The target was TnpB, an accessory protein of the IS66 family of insertion sequences; the chain used may be just one domain of it.

Target sequence: MGIEAVCGAAESKSGMYWVVGASVDFRCGAERLLMQVREVLGRNPLDGSAFVFRNRRSNRIKVLRVDAQGVWLATRRLHEGRFCWVSALEPMASLTRRQFRWLCAGVDWQRLSASLPLEMQV

Starting nanobody (VHH): QLQLVESGGGLVQAGGSLRLSCTASGSNIRMGWFRQGPGKEREFVAVISRSGGLTYYVDSVKGRFTISRDNAKNTLYLQMNSLKSEDTAVYYCAASRRGGIHEAKYWGKGTRVTVSS

The two are predicted to dock like this:
């Protein structure tokens, strides 16, 4: 099962997909990450958004999402290589649903995004 | 309106330390530091929660920089250790009342930090 299936990405139509720029301590559980989102990053984690975090090596990600029934925290690790990440110019950035799927799949979503027309990047 | 005044910038040799301060005219705010190096875009450095209990840093400064605050004095600090030439920039204090620091509406005028090799 991929991270998209666990997160219900198709069902998250009203929320945003956020990528957190700097790495986080992957010993943090869902509750600590929720506090980080709300208290430090200043986003409402209860609005249906998904948040993706990386470890320092960028070979693991965690995806955090809250829905009506509870809290999802999904983890993915690459066998080799690194997830393609945003610049550290901002503490977080939004992704389209397609960019989020590509990021979680471990592909170079920035290169793929540059090759598609803007209206096709939903 | 919220006013932010930075201080503590200066010239320092690589490997040295410097402490920046930012005094705010109000309370109950998220505060953070950004910097802009010569010919570069402004970039995020660190942010601290309203209470001071939670922090978040860009990877390039983790372990070297420490953000803290004194809520009794409405003052934000950035302790910068093991400075590198890449840390040369104008450092800006930023604050947000409701949103995250990426949406900050309040900015200081900046304090210049120069790290010589």
């Amino acid at each position: 099962m991929g991270i998209e299936a666990v997160c219900g990405a198709a069902e998250s139509k009203s929320g945003m997909y956020w990528v957190v720029g700097a790495s986080v301590d992957f010993r943090c559980g869902a509750e600590r990450l929720l506090m980080q989102v709300r208290e430090v990053l200043g986003r409402n984690p209860l609005d249906g958004s998904a948040f993706v975090f990386r470890n320092r090596r960028s070979n693991r990600i965690k995806v955090l999402r809250v829905d009506a029934q509870g809290v999802w925290l999904a983890t993915r690790r690459l066998h080799e290589g690194r997830f393609c990440w945003v610049s550290a110019l901002e503490p977080m950035a939004s992704l389209t649903r397609r960019q989020f799927r590509w990021l979680c799949a471990g592909v170079d979503w920035q290169r793929l995004s540059a090759s598609l027309p803007l209206e096709m990047q939903v | 309106q919220l006013q932010l005044v930075e201080s503590g910038g200066g010239l320092v040799q690589a490997g040295g330390s410097l402490r920046l301060s930012c005094t705010a005219s109000g309370s109950n705010i998220r505060m953070g530091w950004f910097r802009q190096g010569p010919g570069k875009e402004r970039e995020f450095v660190a942010v601290i929660s309203r209470s001071g209990g939670l922090t978040y840093y860009v990877d390039s400064v983790k372990g070297r920089f420490t953000i803290s605050r004194d809520n009794a004095k409405n003052t934000l600090y950035l302790q910068m250790n093991s400075l590198k030439s890449e840390d040369t920039a104008v450092y800006y204090c930023a604050a947000s009342r409701r949103g995250g620091i990426h949406e900050a509406k309040y900015w200081g005028k900046g304090t210049r930090v120069t790290v010589s090799s």

Both chains are numbered sequentially, not by an antibody scheme. The site on the target included a helix (M35, Q36, R38 to L41), the following loop (G42, R43), strand residues V20, R54 and M92, and the loops A22 to V24 and A88 to P91. Below, residues belong to the nanobody unless marked as the target's.

Each mutant was built on the best design so far and compared with it. All structures and outcomes were computed, so they are presumably sensible estimates, but none was measured.

## Mutant 1: R30K

R30, in the first binding loop (CDR1), hydrogen-bonded to the backbone of target E39. Lysine here was predicted to destabilize the complex, and the mutant could not be placed reliably. Lysine keeps the charge, so arginine's reach or hydrogen-bonding geometry may have mattered.

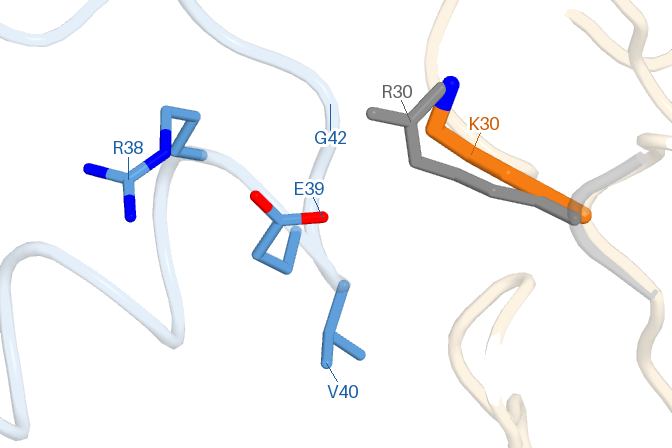
R30K near target R38, E39, V40 and G42, with the old side chain gray, the new one orange and target residues blue. The close-ups each come from a single predicted structure, whose polar contacts are dashed; the description keeps to bonds found in a majority of the models.

## Mutant 2: G100E

G100, in CDR3, only grazed target L41 and G42. The mutation to glutamate was predicted to stabilize the complex and was carried forward. E100 lay against target R43 and formed a salt bridge with it, the likely source of the gain. Nearby, H102 traded target M92 for target E90.

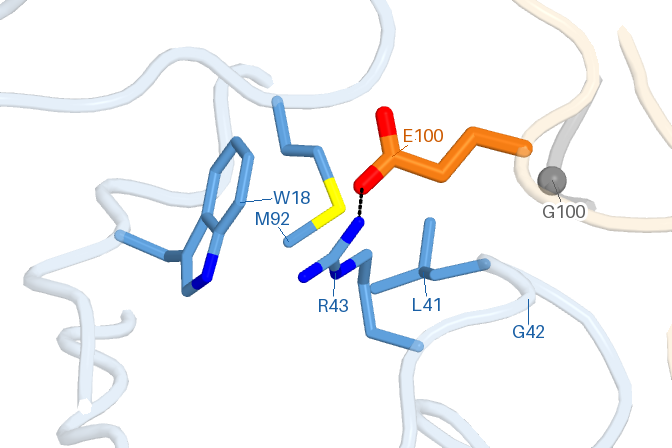
G100E with target L41, G42 and R43.

## Mutant 3: Y56E and G99P

Y56, just past CDR2, sat against target V20, A22, V40, L41 and P91, and hydrogen-bonded to the backbone of target A22 and P91. G99, in CDR3, brushed target G42. Together, the mutations were predicted to destabilize the complex greatly, and no dependable binding mode emerged. A charge in a hydrophobic patch or a stiffened loop could each have been responsible.

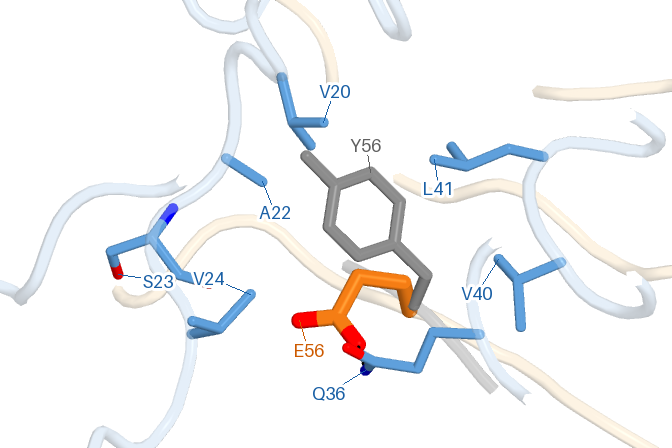
Y56E among target V20, A22, V40 and L41.

## Mutant 4: R30Y

In the best design so far, R30 touched target V40 as well as bonding to the backbone of target E39. With tyrosine, the prediction was a much less stable complex of uncertain geometry. A rigid, neutral ring probably could not stand in for a long, flexible hydrogen-bond donor at the helix end.

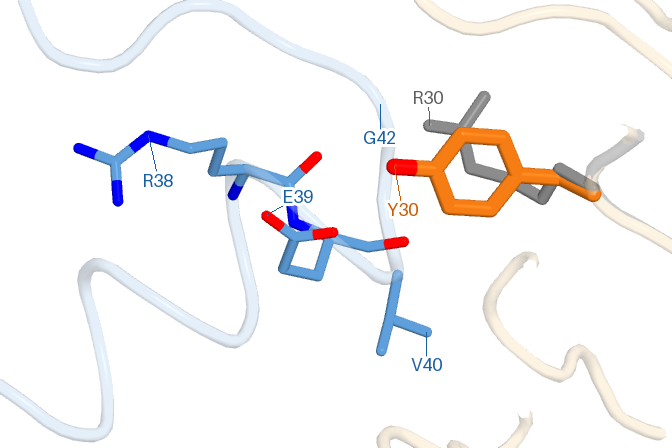
R30Y, overlaid on the earlier design's pose, beside target E39 and V40.

## Mutant 5: Y56D

Aspartate replaced the ring that covered target V20, A22, V40, L41 and P91. This alone was predicted to destabilize the complex severely. The mutant's contacts could not be trusted, but a short, charged side chain would be expected to fill this nonpolar patch poorly and pay heavily for shedding water.

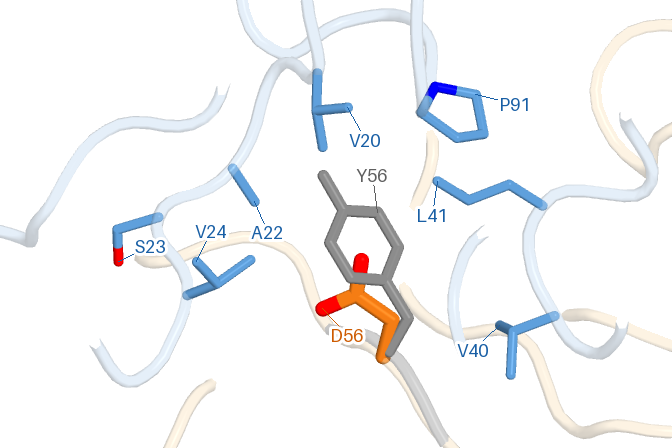
Y56D, superimposed on the earlier design's pose, with target V20, A22, V40, L41 and P91.

## Mutant 6: L54I and T55H

At the end of CDR2, L54 rested on target M35, E39 and V40, while the backbone of T55 hydrogen-bonded to target Q36. A large destabilization was predicted, with no convincing placement. Isoleucine's branching or histidine's bulk may have spoiled the fit against the helix; neither was tried alone.

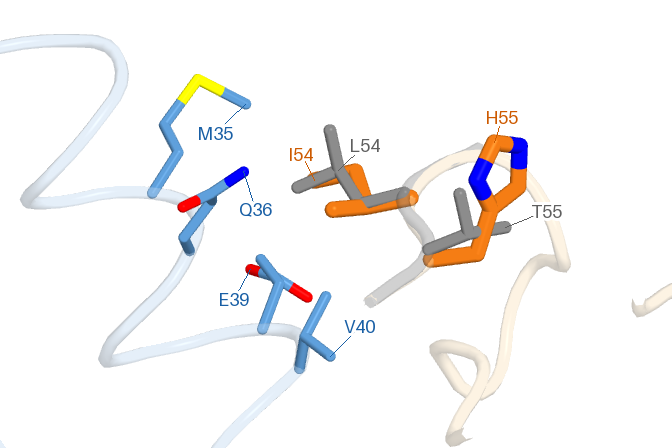
L54I and T55H beside target M35, Q36, E39 and V40.

## Mutant 7: E100K

This mutation reversed the charge of E100, the salt-bridge partner of target R43. It was predicted to destabilize the complex strongly and left the binding mode unresolved. Attraction to the arginine had presumably become repulsion.

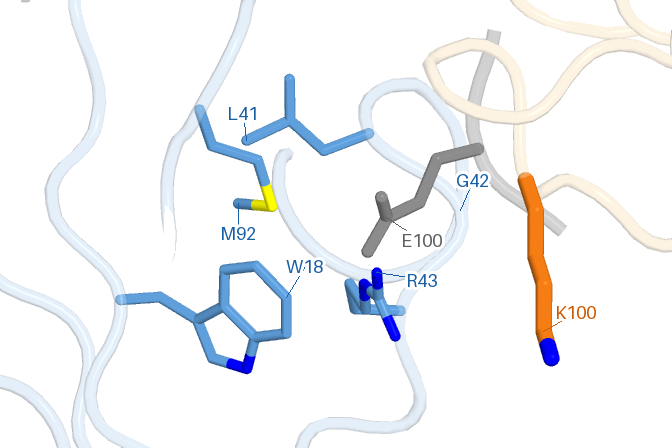
E100K with target G42, R43 and M92.

## Mutant 8: G99Q

Glutamine added a side chain where G99 had only brushed target G42. The modelled complex was far less stable, and its arrangement was doubtful. So faint a contact hardly explained the loss; glycine may instead have allowed a useful loop shape.

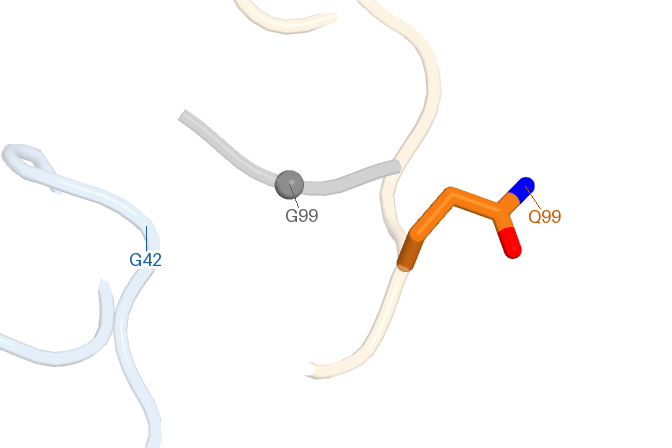
G99Q, laid over the earlier design's pose, near target G42.

## Mutant 9: G99K

The same glycine, at the edge of target G42, became lysine. This was predicted to destabilize the complex, though less than glutamine had. K99 still just skimmed target G42, so the contacts offered no explanation.

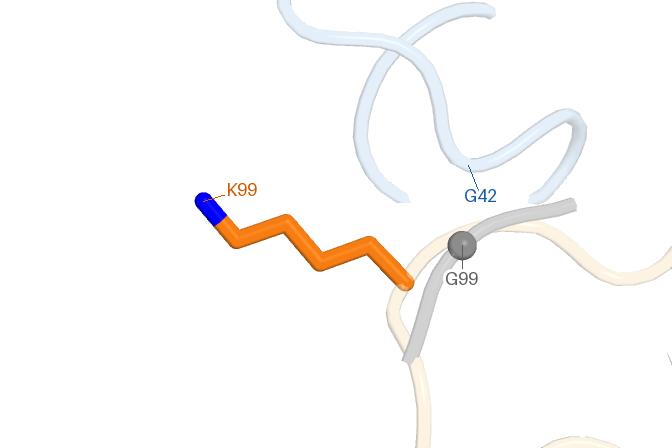
G99K next to target G42.

## Mutant 10: Y56M

Methionine replaced Y56, which had combined broad hydrophobic contact with hydrogen bonds to the backbone of target A22 and P91. The mutation was predicted to stabilize the complex greatly, and it joined E100 in the best design so far.

M56 nestled against target V20, A22 and L41 without either hydrogen bond. Elsewhere, R30 reached target G42, and framework residues F34 and F44 reached target P91 and A22, respectively. D59 left target A22, and H102 left target E90. A flexible, nonpolar chain probably suited the patch better than the ring and let its neighbors settle.

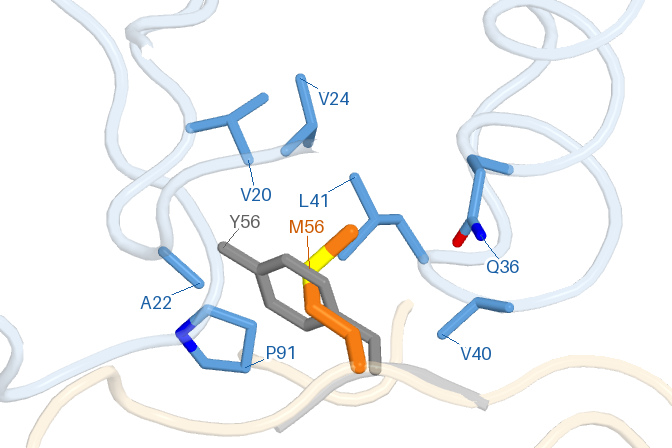
Y56M among target V20, A22, V40, L41 and P91.

## Mutant 11: G99R

G99, still in marginal contact with target G42, became arginine. Predicted stability was essentially unchanged, and glycine stayed. R99 found no lasting partner. F44 gained a backbone hydrogen bond with target A88, perhaps offsetting those lost from R30 to target E39 and from I101 to target L41. Glycine was thus not essential, at least alongside M56.

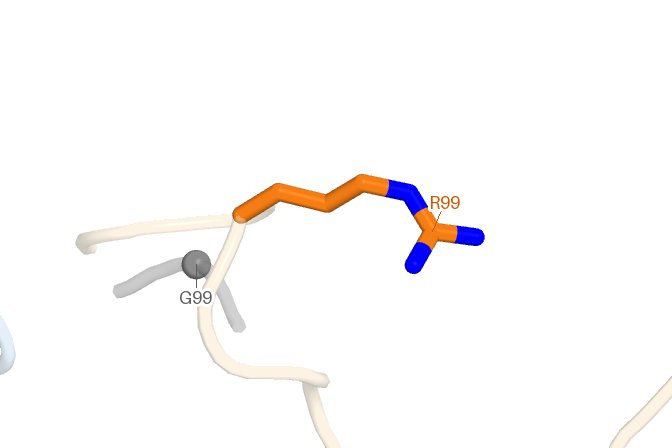
G99R, with no target residue near enough to draw.

## Mutant 12: H102E

H102, in CDR3, now touched target W18 and M92. Glutamate was predicted to neither stabilize nor destabilize the complex appreciably, and was not kept. E102 made no steady contact. F44 gained the backbone bond with target A88, while R30 lost its bond to target E39 and E100 drew away from target G42 and M92. The histidine's contacts apparently counted for little in this design.

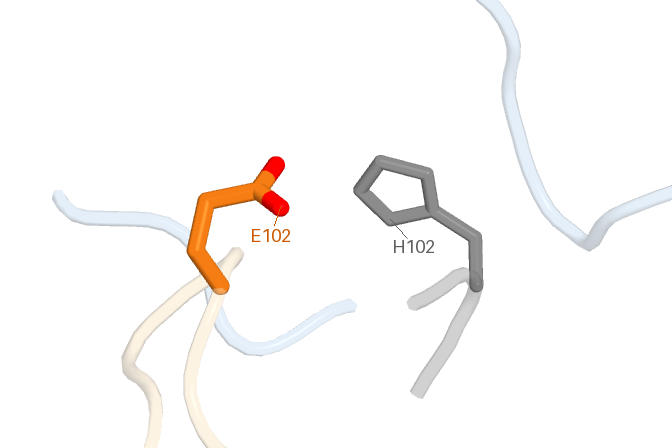
H102E, with the old binder overlaid on the new pose and no target residue within drawing range.

## Mutant 13: S96T and E100P

S96, near the base of CDR3, had no steady contact, whereas E100 touched target G42, R43 and M92 and held the salt bridge. The pair was predicted to stabilize the complex, and both mutations were carried forward.

T96 also lacked a steady contact. P100 leaned on target R43, and E103 took over the salt bridge. H102 regained target E90, while the contacts that R30, F34 and F44 had gained with Y56M disappeared. Proline may have braced the loop in a favorable shape, but its effect could not be separated from threonine's.

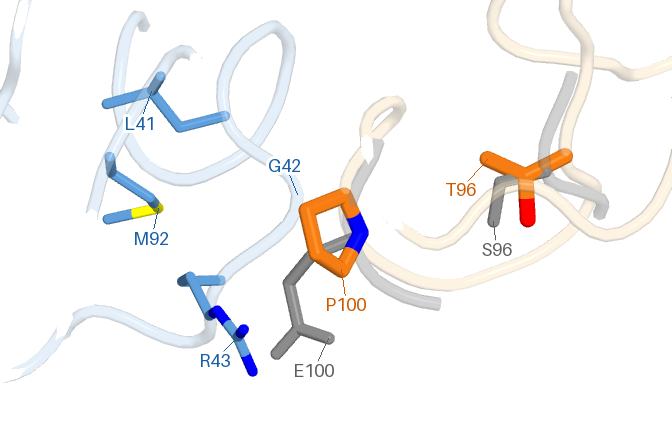
E100P and S96T with target L41, G42, R43 and M92.

## Mutant 14: H102Q

H102 now lay against target E90 and P91. Glutamine left the computed stability about the same, so histidine remained. Q102 kept both contacts and added hydrogen bonds to target E90 and the backbone of target M92. These may merely have replaced bonds to water, yielding little net gain.

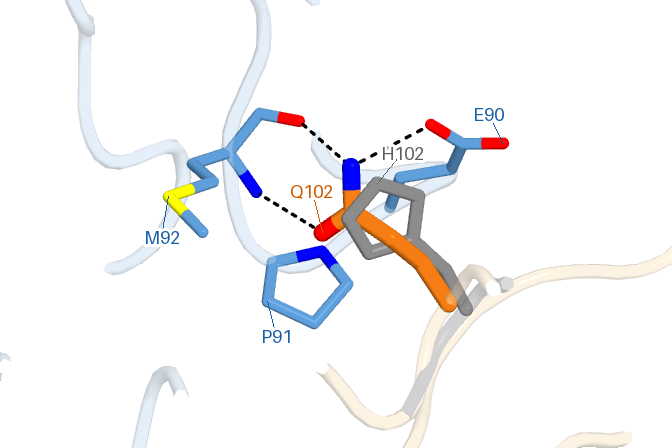
H102Q beside target E90, P91 and M92.

## Mutant 15: T96I and H102E

T96 had no steady partner, and H102 rested on target E90 and P91. Changing both was predicted to destabilize the complex sharply. I96 still made no steady contact, while E102 displaced E103 as the salt-bridge partner of target R43. The R30 hydrogen bond moved from target E39 to target V40, S49 lost target E39, and I101 met target P91.

The rerouted salt bridge may have shifted the interface. However, H102E had been neutral in an earlier design, so isoleucine or the proline-containing loop could have shared the blame.

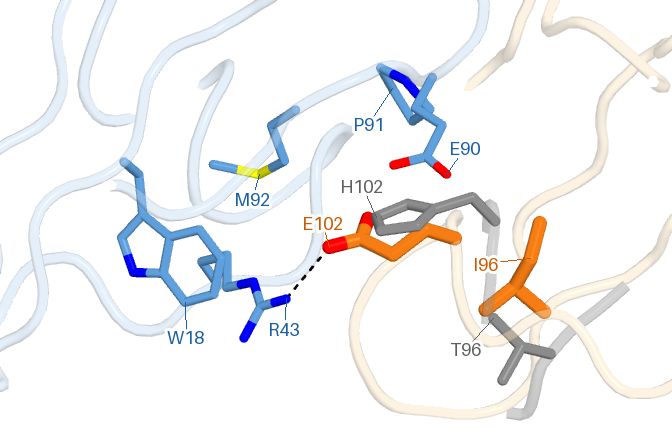
H102E and T96I with target R43, E90 and P91.

## Mutant 16: S49H and M56Y

S49, in CDR2, touched target E39, and M56 covered target V20, A22 and L41. The double mutant was predicted to form a far less stable complex. H49 added a hydrogen bond to target E39, but L54 lost contact with that residue. Y56 regained target P91 and a bond to the backbone of target A22, which D59 also touched again. Restoring tyrosine probably contributed to the loss, given the Y56M result, although histidine may also have crowded the helix.

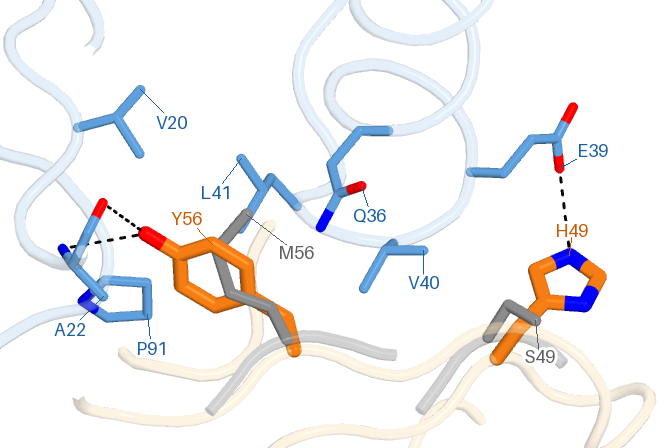
M56Y and S49H with target V20, A22, E39, L41 and P91.

## What the predictions favor

The best design overall was mutant 13. It carried Y56M, S96T and G100P relative to the start and was predicted to form a far more stable complex, with a confidently modelled interface.

Final sequence: QLQLVESGGGLVQAGGSLRLSCTASGSNIRMGWFRQGPGKEREFVAVISRSGGLTMYVDSVKGRFTISRDNAKNTLYLQMNSLKSEDTAVYYCAATRRGPIHEAKYWGKGTRVTVSS

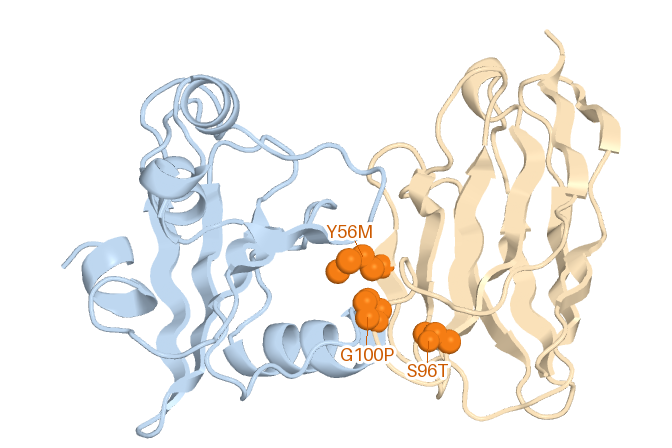
The final complex, with the target pale blue, the nanobody pale orange and side chains that differ from the start as orange spheres.

Much of the modelled interface came from the framework. E41, E43 and F44 met target L89, with F44 pairing backbone to backbone and also covering target E90 and P91. D59 and K62 hydrogen-bonded to target S23, and D59 formed a salt bridge with target R54. These positions were never varied, so their preferences remained unknown.

The predictions most clearly favor flexible, nonpolar methionine at position 56, against target V20, A22 and L41, over tyrosine or an acid. Along the target helix, they favor arginine at 30 over lysine or tyrosine, and keeping S49, L54 and T55, though these three were changed only in double mutants. Target R43 appears best served by an acidic partner in CDR3: E100 or, better, E103 alongside P100 and T96. Position 102 accepts histidine or glutamine, and nothing tried at 99 improved on glycine. The predictions argue against lysine at 100, glutamine or lysine at 99, and I96 combined with E102, and they give no reason to pursue extra hydrogen bonds at the expense of fit.